# Design review: a nanobody against a cupin domain protein

## The starting interface

The target was a cupin domain-containing protein from Enterobacteriaceae, possibly just one domain of it. The binder was a 125-residue nanobody, and both chains are numbered sequentially. Every structure and outcome here is a model's prediction, with no experimental test behind it.

Target: MSADERQPVRINTQEAANWHGQPQRQVCPLFSGTSETVLLQKIAPGERIFCAPLVGGAEILLLQGELHAPEGCYGAGSWMRFPPDDMPALMATASRALFYLKTGHLSPTTLTGATL

Starting design: DVQLVESGGGSVQAGGSLRLSCAASGKTSFINAMGWFRQAPGKEREGVAAGDRRYGKTYYADSVKGRFTVSLDNAENTVYLQMNSLKPEDTALYYCAAGPIWYAGGLYTSYYAYWGQGTQVTVSS

Folding the sequences together gives this model.
């Protein structure tokens, strides 16, 4: 566990300098530790959140916009959790989607919790 | 922020080899994937090879499988591309890319938030 994992983190997510990437997908990194990575993302209409299976699972809180899935559409305030190796088909539809994304926290190392 | 600096490009004859390097500096704790993309004149940028720093998974474009090897040195925040059996169609500007997101199929350009300026690889017949 690094010293950085024990320090409080305060990020102004409205500050443009904290956003990186391309017009179709921008990220605002919030926290990266041994077991998890936490970030905000903005994705353009037509972009998928995931293009490959999740290795360490994911949790999403949709903050703005709408996401389309095979079972229906989800608006702001929707919270979703996906296990490792799932490949959820989530796409921004009519407008840019802004969401909180936590990944890696459900990896086999994190989930197995050895007790001796 | 994160800065990426590529090196190792150059000119070689077909059948030759080159090794590219890309060192990351700055806030490297947010780098969970590193990889290589390329763009030939008049073509779209395409994924070549990438590696996941957290789980150790690697990904290759079909056109380079068996010829190119990507490797990561996590202690040095560096990604390498060993290019063997080079062909004229491998001629391109090669970009290093890095990002905080890792996925099993990690050659999708929009998942990489940080990009280098590129290093030229030219393969003559």
């Amino acid at each position: 566990m690094s010293a950085d994992e024990r320090q409080p983190v305060r990020i102004n997510t409205q500050e443009a300098a904290n956003w990186h990437g391309q017009p179709q997908r921008q990220v605002c990194p919030l926290f990266s530790g041994t077991s998890e990575t936490v970030l905000l993302q903005k994705i353009a209409p037509g972009e998928r959140i995931f293009c490959a299976p999740l290795v360490g699972g994911a949790e999403i809180l949709l903050l703005q916009g709408e996401l389309h899935a095979p079972e229906g559409c989800y608006g702001a305030g929707s919270w979703m959790r996906f296990p490792p190796d799932d490949m959820p088909a989530l796409m921004a539809t009519a407008s840019r989607a802004l969401f909180y994304l936590k990944t890696g926290h459900l990896s086999p190392t994190t989930l197995t919790g050895a007790t001796l | 922020d994160v800065q990426l600096v590529e090196s190792g490009g150059g000119s070689v004859q077909a059948g030759g080899s080159l090794r590219l390097s890309c060192a990351a500096s700055g806030k490297t704790s947010f780098i969970n994937a590193m990889g290589w993309f390329r763009q030939a004149p008049g073509k779209e940028r395409e994924g070549v090879a990438a590696g996941d720093r957290r789980y150790g998974k690697t990904y290759y474009a079909d056109s380079v499988k068996g010829r190119f090897t990507v490797s990561l040195d996590n202690a040095e925040n560096t990604v390498y591309l060993q290019m063997n059996s080079l062909k004229p169609e491998d001629t391109a500007l090669y970009y290093c890319a890095a990002g905080p997101i890792w996925y099993a199929g990690g050659l999708y350009t929009s998942y990489y938030a940080y990009w280098g300026q590129g290093t030229q690889v030219t393969v003559s017949s």

The nanobody sat across the target's strands and neighboring loops. In CDR1, Phe30 lay against the target's Pro29 to Ser32, and Asn32 hydrogen-bonded to target Thr37. From CDR2, Arg54 reached that same threonine and the backbone of target Gly33 and Thr34. CDR3 covered the rest, running from the target's Val27, Leu39 and Thr103 past its Phe50 and Cys51 to its His20 loop.

Each design added swaps to the parent sequence, meaning the best binder found up to that point, and was compared with it.

## CDR2 and the CDR3 loop

The model suggested that Arg54Tyr left affinity lower than before. Arginine's long side chain, with its several hydrogen-bond donors, had engaged target Gly33, Thr34 and Thr37 together. Tyrosine cannot reproduce that arrangement, and it ended up against target His20 in a different binding pose.

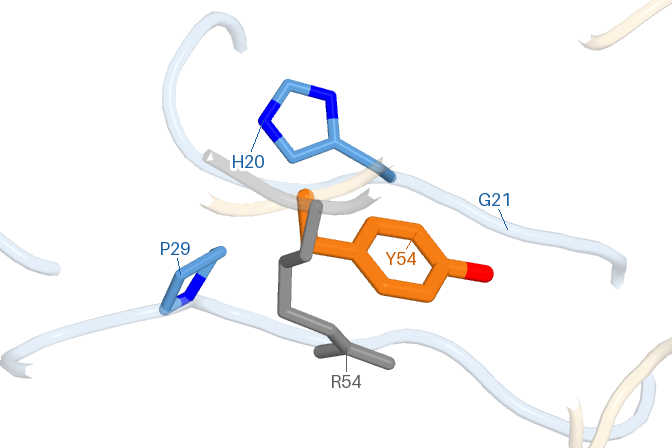
Arg54Tyr with the old binder laid onto the new pose, showing the old side chain in gray, the new one in orange and target His20, Gly21 and Pro29 in blue. In every panel, a dashed line is a polar contact in that particular model; the text counts only contacts that most of the models share.

Asp52Asn/Trp102Thr was predicted to be favorable and became the parent sequence. Position 52 had no consistent target contact before or after. Trp102 had rested on target Thr37, Thr103 and Gly104, whereas threonine only grazed Thr103. Reduced contact does not explain a gain, and the two swaps were not separated, but the large ring was evidently dispensable.

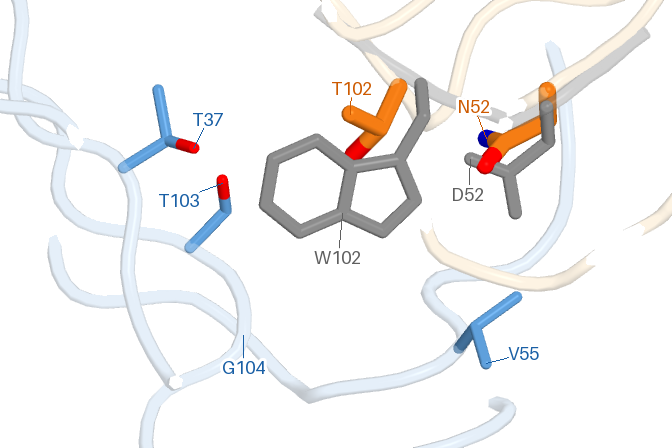
Trp102Thr and Asp52Asn, with target Thr37, Val55, Thr103 and Gly104.

Carrying Arg54Met/Tyr55Phe, the modelled complex appeared far less stable than the parent's, and no reliable pose emerged. In the parent, Arg54 bonded to target Ser32, Gly33, Thr34 and Thr37, while Tyr55 lay on target Val55. Methionine keeps much of arginine's length but none of its side-chain donors, making it the likelier cause, although tyrosine's hydroxyl was removed too.

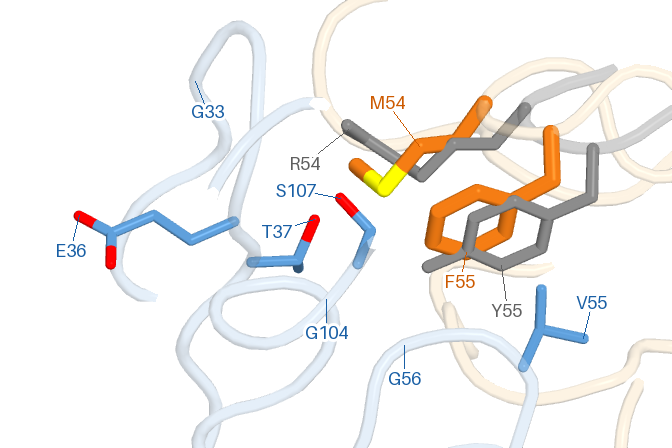
Arg54Met and Tyr55Phe, with target residues including Gly33, Thr37 and Val55.

Checked in silico, Tyr108Lys/Ser110Gly looked like a major downgrade. Tyr108 had covered target Cys51 and hydrogen-bonded to target Glu47, but lysine found no lasting partner despite that nearby acid. Ser110 had leaned on target Gln24, while glycine only brushed target Arg25. The binder's Arg54 also lost its bond to target Ser32. Lost packing and a looser loop could both have contributed.

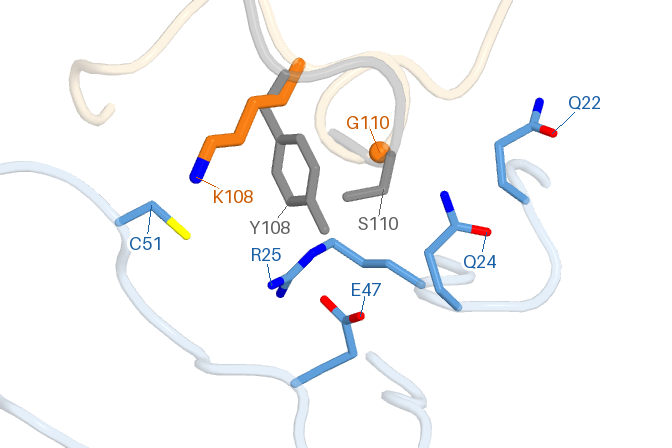
Ser110Gly and Tyr108Lys, with target Gln22, Gln24, Arg25, Glu47 and Cys51.

## CDR1 and the target's central strands

Ser29Thr left predicted affinity about where it was, and the parent sequence was retained. Both residues hydrogen-bonded to target Ser32 through the binder's backbone, which probably explains why an added side-chain methyl mattered little.

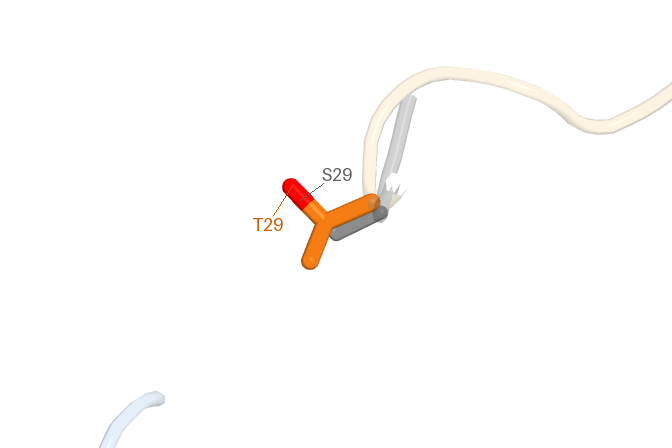
Ser29Thr, with no target residue close enough to be drawn.

Asn32Tyr had essentially no computed effect and was not adopted. Tyrosine exchanged asparagine's bond to target Thr37 for one to target Ser32. The binder's Arg54 and Thr102 gained contacts with Thr37, and its Tyr114 bonded to target His20. Meanwhile, binder Ser29 lost its backbone bond and Phe30 slipped off target Leu30 and Phe31. Gains and losses seem to have cancelled.

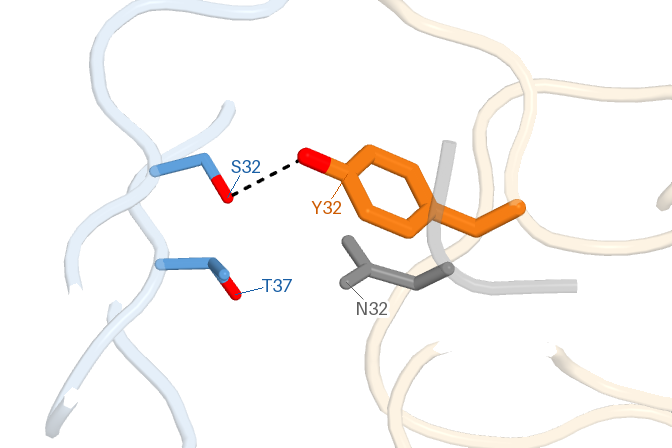
Asn32Tyr, with target Ser32 and Thr37.

With Phe30Pro/Pro100Arg, the predicted complex was much less stable and had no dependable pose. Phe30 had covered target Pro29 to Ser32, and Pro100 had sat on target Val27 and Leu39. The pair removed an aromatic ring, constrained the CDR1 backbone and brought charge to a nonpolar patch. Any of these could have been responsible.

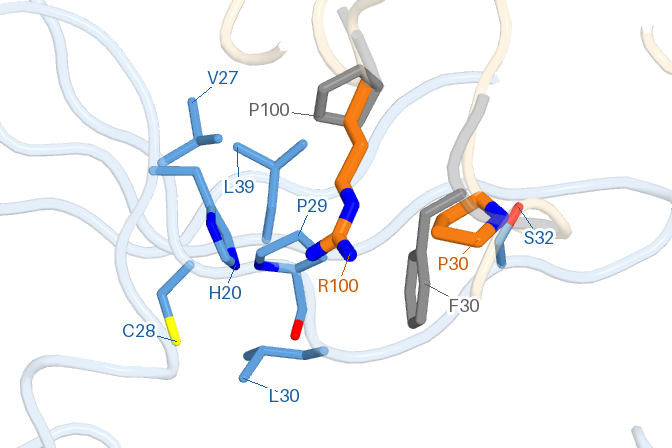
Pro100Arg and Phe30Pro laid onto the earlier design's pose, with target residues including Val27, Pro29, Leu30 and Leu39.

Ser110Tyr/Ala113Phe looked like a severe downgrade in silico, again without a trustworthy pose. Serine and alanine had fitted against target Gln24 and His20, respectively. Two aromatic rings may have been too bulky where CDR3 ran close to this loop, though neither was tested alone.

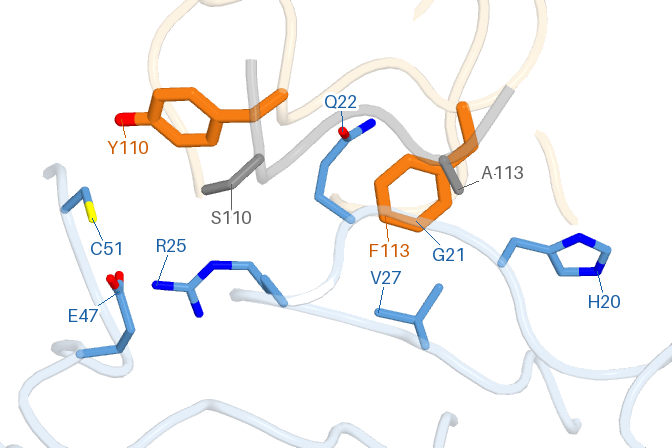
Ser110Tyr and Ala113Phe, with target residues including His20, Gly21, Gln22 and Arg25.

The model put affinity for Phe30Glu below the parent's. Glutamate kept the contact with target Pro29 but gave up Leu30, Phe31 and Ser32. This single swap suggests that the largely nonpolar stretch suits a broad hydrophobic face better than a flexible acid.

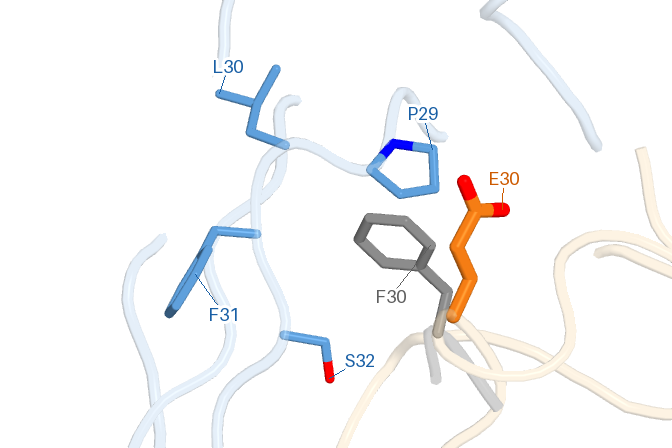
Phe30Glu, with target Pro29, Leu30, Phe31 and Ser32.

## The CDR2 edge and the Cys51 patch

Arg54Ala/Tyr114Asn was predicted to be unfavorable. Neither new residue held a contact, so arginine's hydrogen bonds and tyrosine's packing on target His20 both disappeared. Binder Phe30 left target Pro29 and Leu30 for His20, and Ser29 lost its backbone bond. New contacts from binder Tyr103 and Ala104 to target Val55 and Ala52 apparently did not compensate.

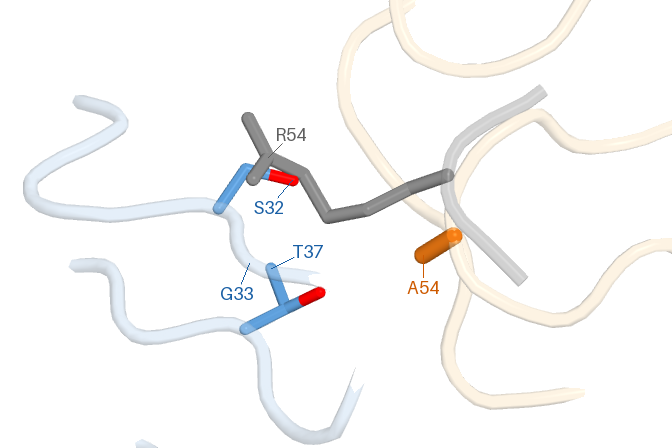
Arg54Ala with the old binder laid onto the new pose, alongside target Ser32, Gly33 and Thr37.

Carrying Tyr108Ile, the modelled complex appeared more stable, and this design became the parent sequence. Isoleucine kept the packing on target Cys51 while giving up the hydrogen bond to target Glu47. An exposed hydrogen bond competes with water and can be worth little. Together with the earlier lysine design, this suggests that nonpolar cover of Cys51 mattered more, although the contacts alone do not show why isoleucine surpassed tyrosine.

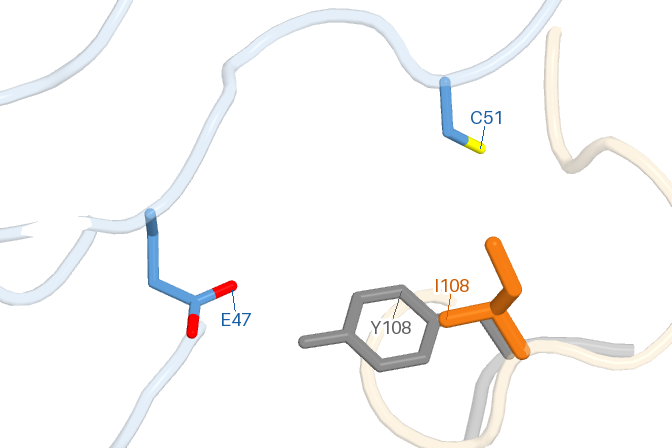
Tyr108Ile, with target Glu47 and Cys51.

## CDR3 between Thr103 and His20

In silico, Thr102Leu looked like a wash and was not kept. In the current parent, threonine touched target Thr37 and hydrogen-bonded to target Thr103; leucine simply rested on Thr103. Binder Ile101 gained contact with target Arg25, and binder Tyr103 traded target Gln41 and Leu101 for backbone bonds to Gly56 and Gly57. Arg54 lost its bond to target Thr37. The interface seemed able to rearrange around leucine at little net cost.

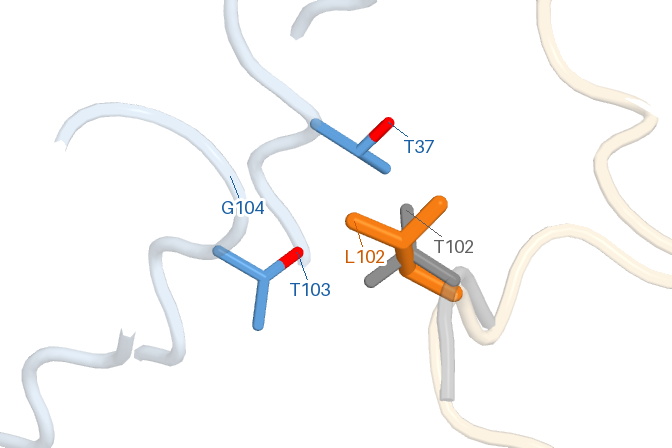
Thr102Leu, with target Thr37, Thr103 and Gly104.

Pro100Phe/Tyr114Ile lowered the predicted affinity. Phenylalanine kept target Val27 and reached His20 and Pro29, but abandoned Leu39. Isoleucine still met target His20, while binder Asn32 lost its bond to target Thr37. Proline's compact ring may have seated the loop better, or tyrosine may have been the better partner for histidine.

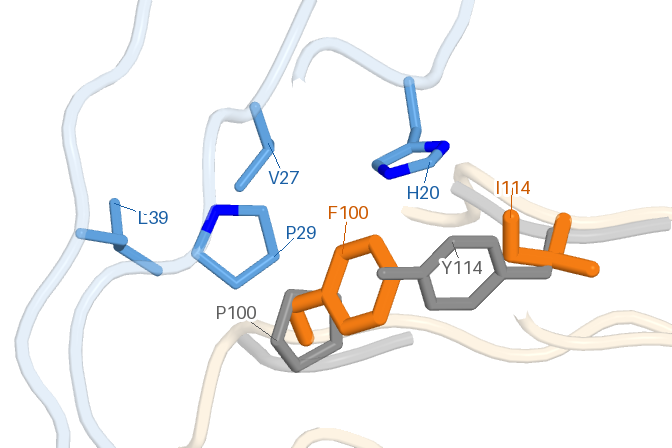
Pro100Phe and Tyr114Ile, with target His20, Val27, Pro29 and Leu39.

Tyr112Trp/Ala113Gly came out strongly unfavorable in the model. Tryptophan, like tyrosine, hardly reached target Gln22. Alanine had packed against target His20 and made a backbone bond with target Gly21, whereas glycine only skimmed Gly21. Binder Thr109 lost its bond to target Gln22, Pro100 moved from target Leu39 toward Pro29, and Asn32 switched from target Thr37 to Ser32. A missing methyl and a more flexible backbone could explain this, though tryptophan's bulk may have contributed.

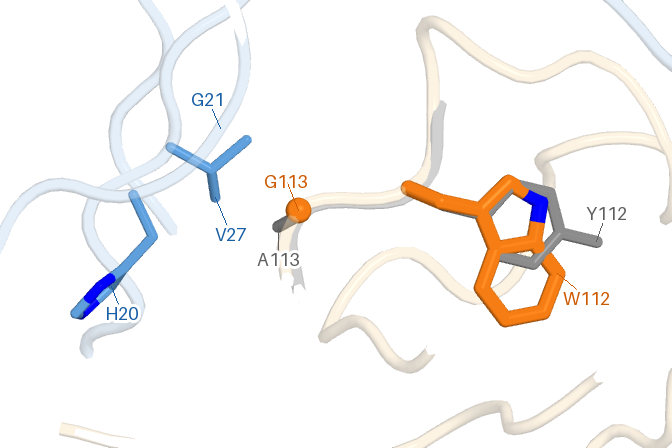
Ala113Gly and Tyr112Trp, with target His20, Gly21 and Val27.

With Thr102Asp/Tyr112Leu, the complex was computed to be more stable, and both swaps entered the parent sequence. Aspartate left target Thr37 but kept the hydrogen bond to target Thr103, whose hydroxyl suits a carboxylate. Leu112 made a backbone bond to target Gln22, which tyrosine had only grazed. Binder Arg54 added packing and a hydrogen bond at target Glu36. Neither swap can be credited alone.

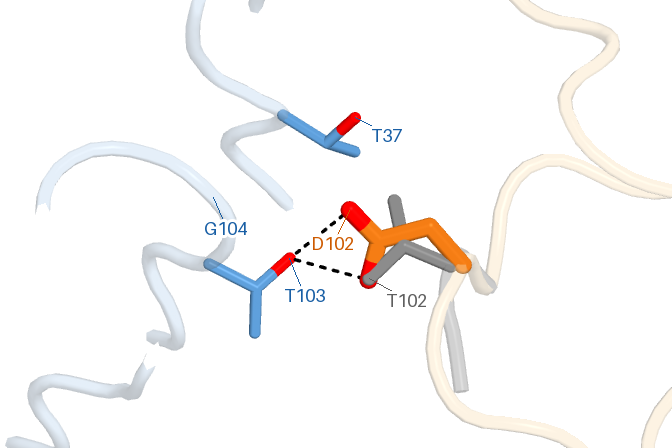
Thr102Asp, with target Thr37, Thr103 and Gly104.

Checked computationally, Ala113Asp looked like a large downgrade. Alanine had rested on target His20, but aspartate lay against target Val27, and the binder's Pro100 and Ile101 both lost that valine. Binder Tyr103 also lost its bond to target Gln41. New contacts from binder Arg54, Tyr55 and Ser110 did not make up the difference. The acid probably disrupted a nonpolar patch, consistent with a need for a small, neutral side chain here.

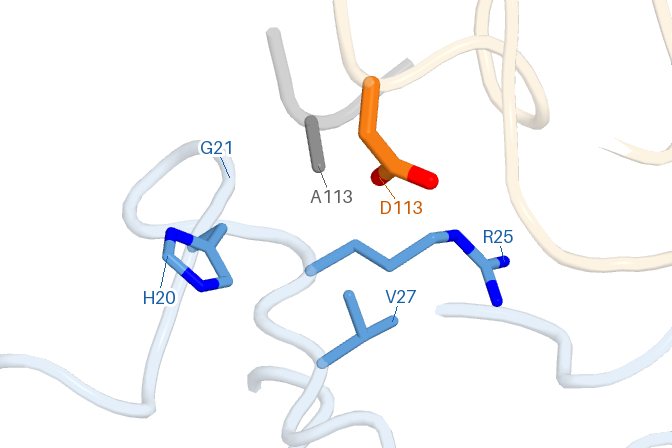
Ala113Asp, with target His20, Gly21, Arg25 and Val27.

## The surface around Thr37

The model suggested that Arg54His/Asp102Glu left affinity far lower than before. Histidine held none of arginine's contacts with target Gly33, Thr34, Glu36 and Thr37. Glutamate, one carbon longer than aspartate, lost the bond to target Thr103 and made only glancing contacts. Binder Tyr103 also lost target Ile49 and Thr103. Since every design without Arg54 had fared worse, glutamate's share is uncertain.

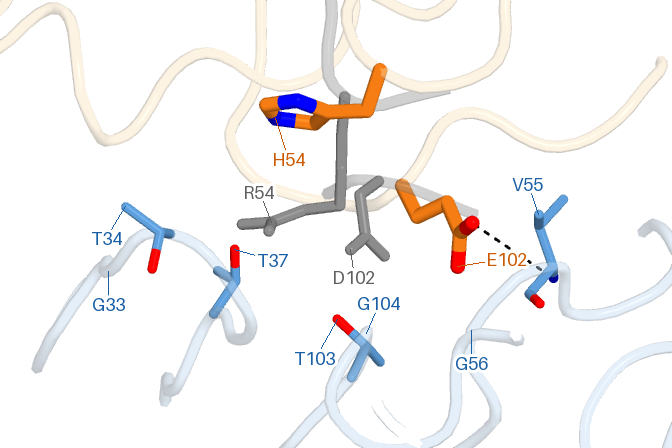
Arg54His and Asp102Glu, with target residues including Gly33, Thr34, Thr37 and Thr103.

Asn32Gly/Ile101Tyr was predicted to be strongly unfavorable. Glycine offered nothing in place of asparagine's bond to target Thr37. Position 101 left target Val27, its tyrosine lying on Thr37 instead, and binder Tyr103 lost target Ile49 and Thr103. Asn32Tyr had been tolerated, so that particular hydrogen bond seems replaceable. Glycine's flexibility, the displaced hydrophobic contact or both may have caused the drop.

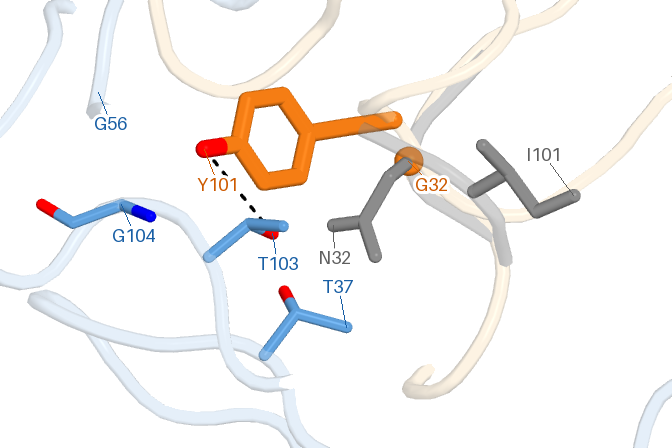
Ile101Tyr and Asn32Gly with the old binder laid onto the new pose, alongside target Thr37, Gly56, Thr103 and Gly104.

## The resulting complex

The best design overall carried Asp52Asn/Trp102Asp/Tyr108Ile/Tyr112Leu. It was predicted to bind far better than the starting design, with a confidently modelled interface.

Final design: DVQLVESGGGSVQAGGSLRLSCAASGKTSFINAMGWFRQAPGKEREGVAAGNRRYGKTYYADSVKGRFTVSLDNAENTVYLQMNSLKPEDTALYYCAAGPIDYAGGLITSYLAYWGQGTQVTVSS

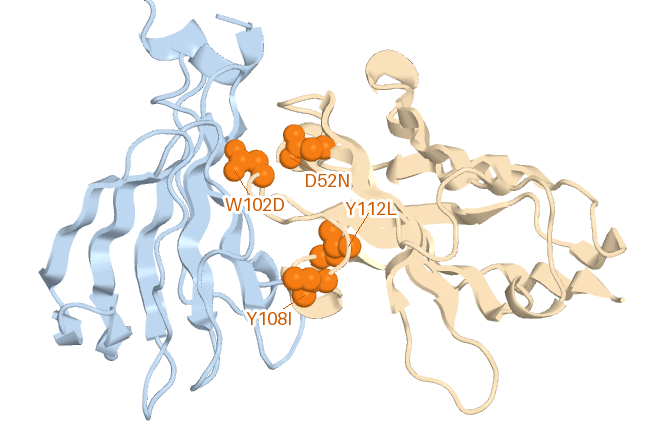
The whole final complex, with the target in pale blue, the binder in pale orange and side chains that differ from the start as orange spheres.

## What this target wants from a binder

The predictions favored arginine at binder position 54, bonding to the target loop from Gly33 to Thr37. They also favored nonpolar cover in three places: Phe30 on target Pro29 to Ser32, Pro100 and Ile101 on the target's Val27 patch, and isoleucine at 108 on target Cys51. Beside target His20, they favored alanine at 113. Binder Tyr103 and Tyr111 made extensive packing contacts and hydrogen bonds around target Ile49 to Cys51, but were never swapped, so their importance is inferred.

Binder position 102 was more forgiving. The best design had aspartate there, bonded to target Thr103, but threonine and leucine also served. Leucine at 112 accompanied a predicted gain, while threonine at 29 and tyrosine at 32 were neutral.

The clearest things to avoid, on these predictions, were replacing Arg54 and putting an acid at binder position 30 or 113. Paired swaps also argued, less decisively, against charge at 100 or 108, extra bulk at 100, 101, 110 or 113, and glycine at 32, 110 or 113.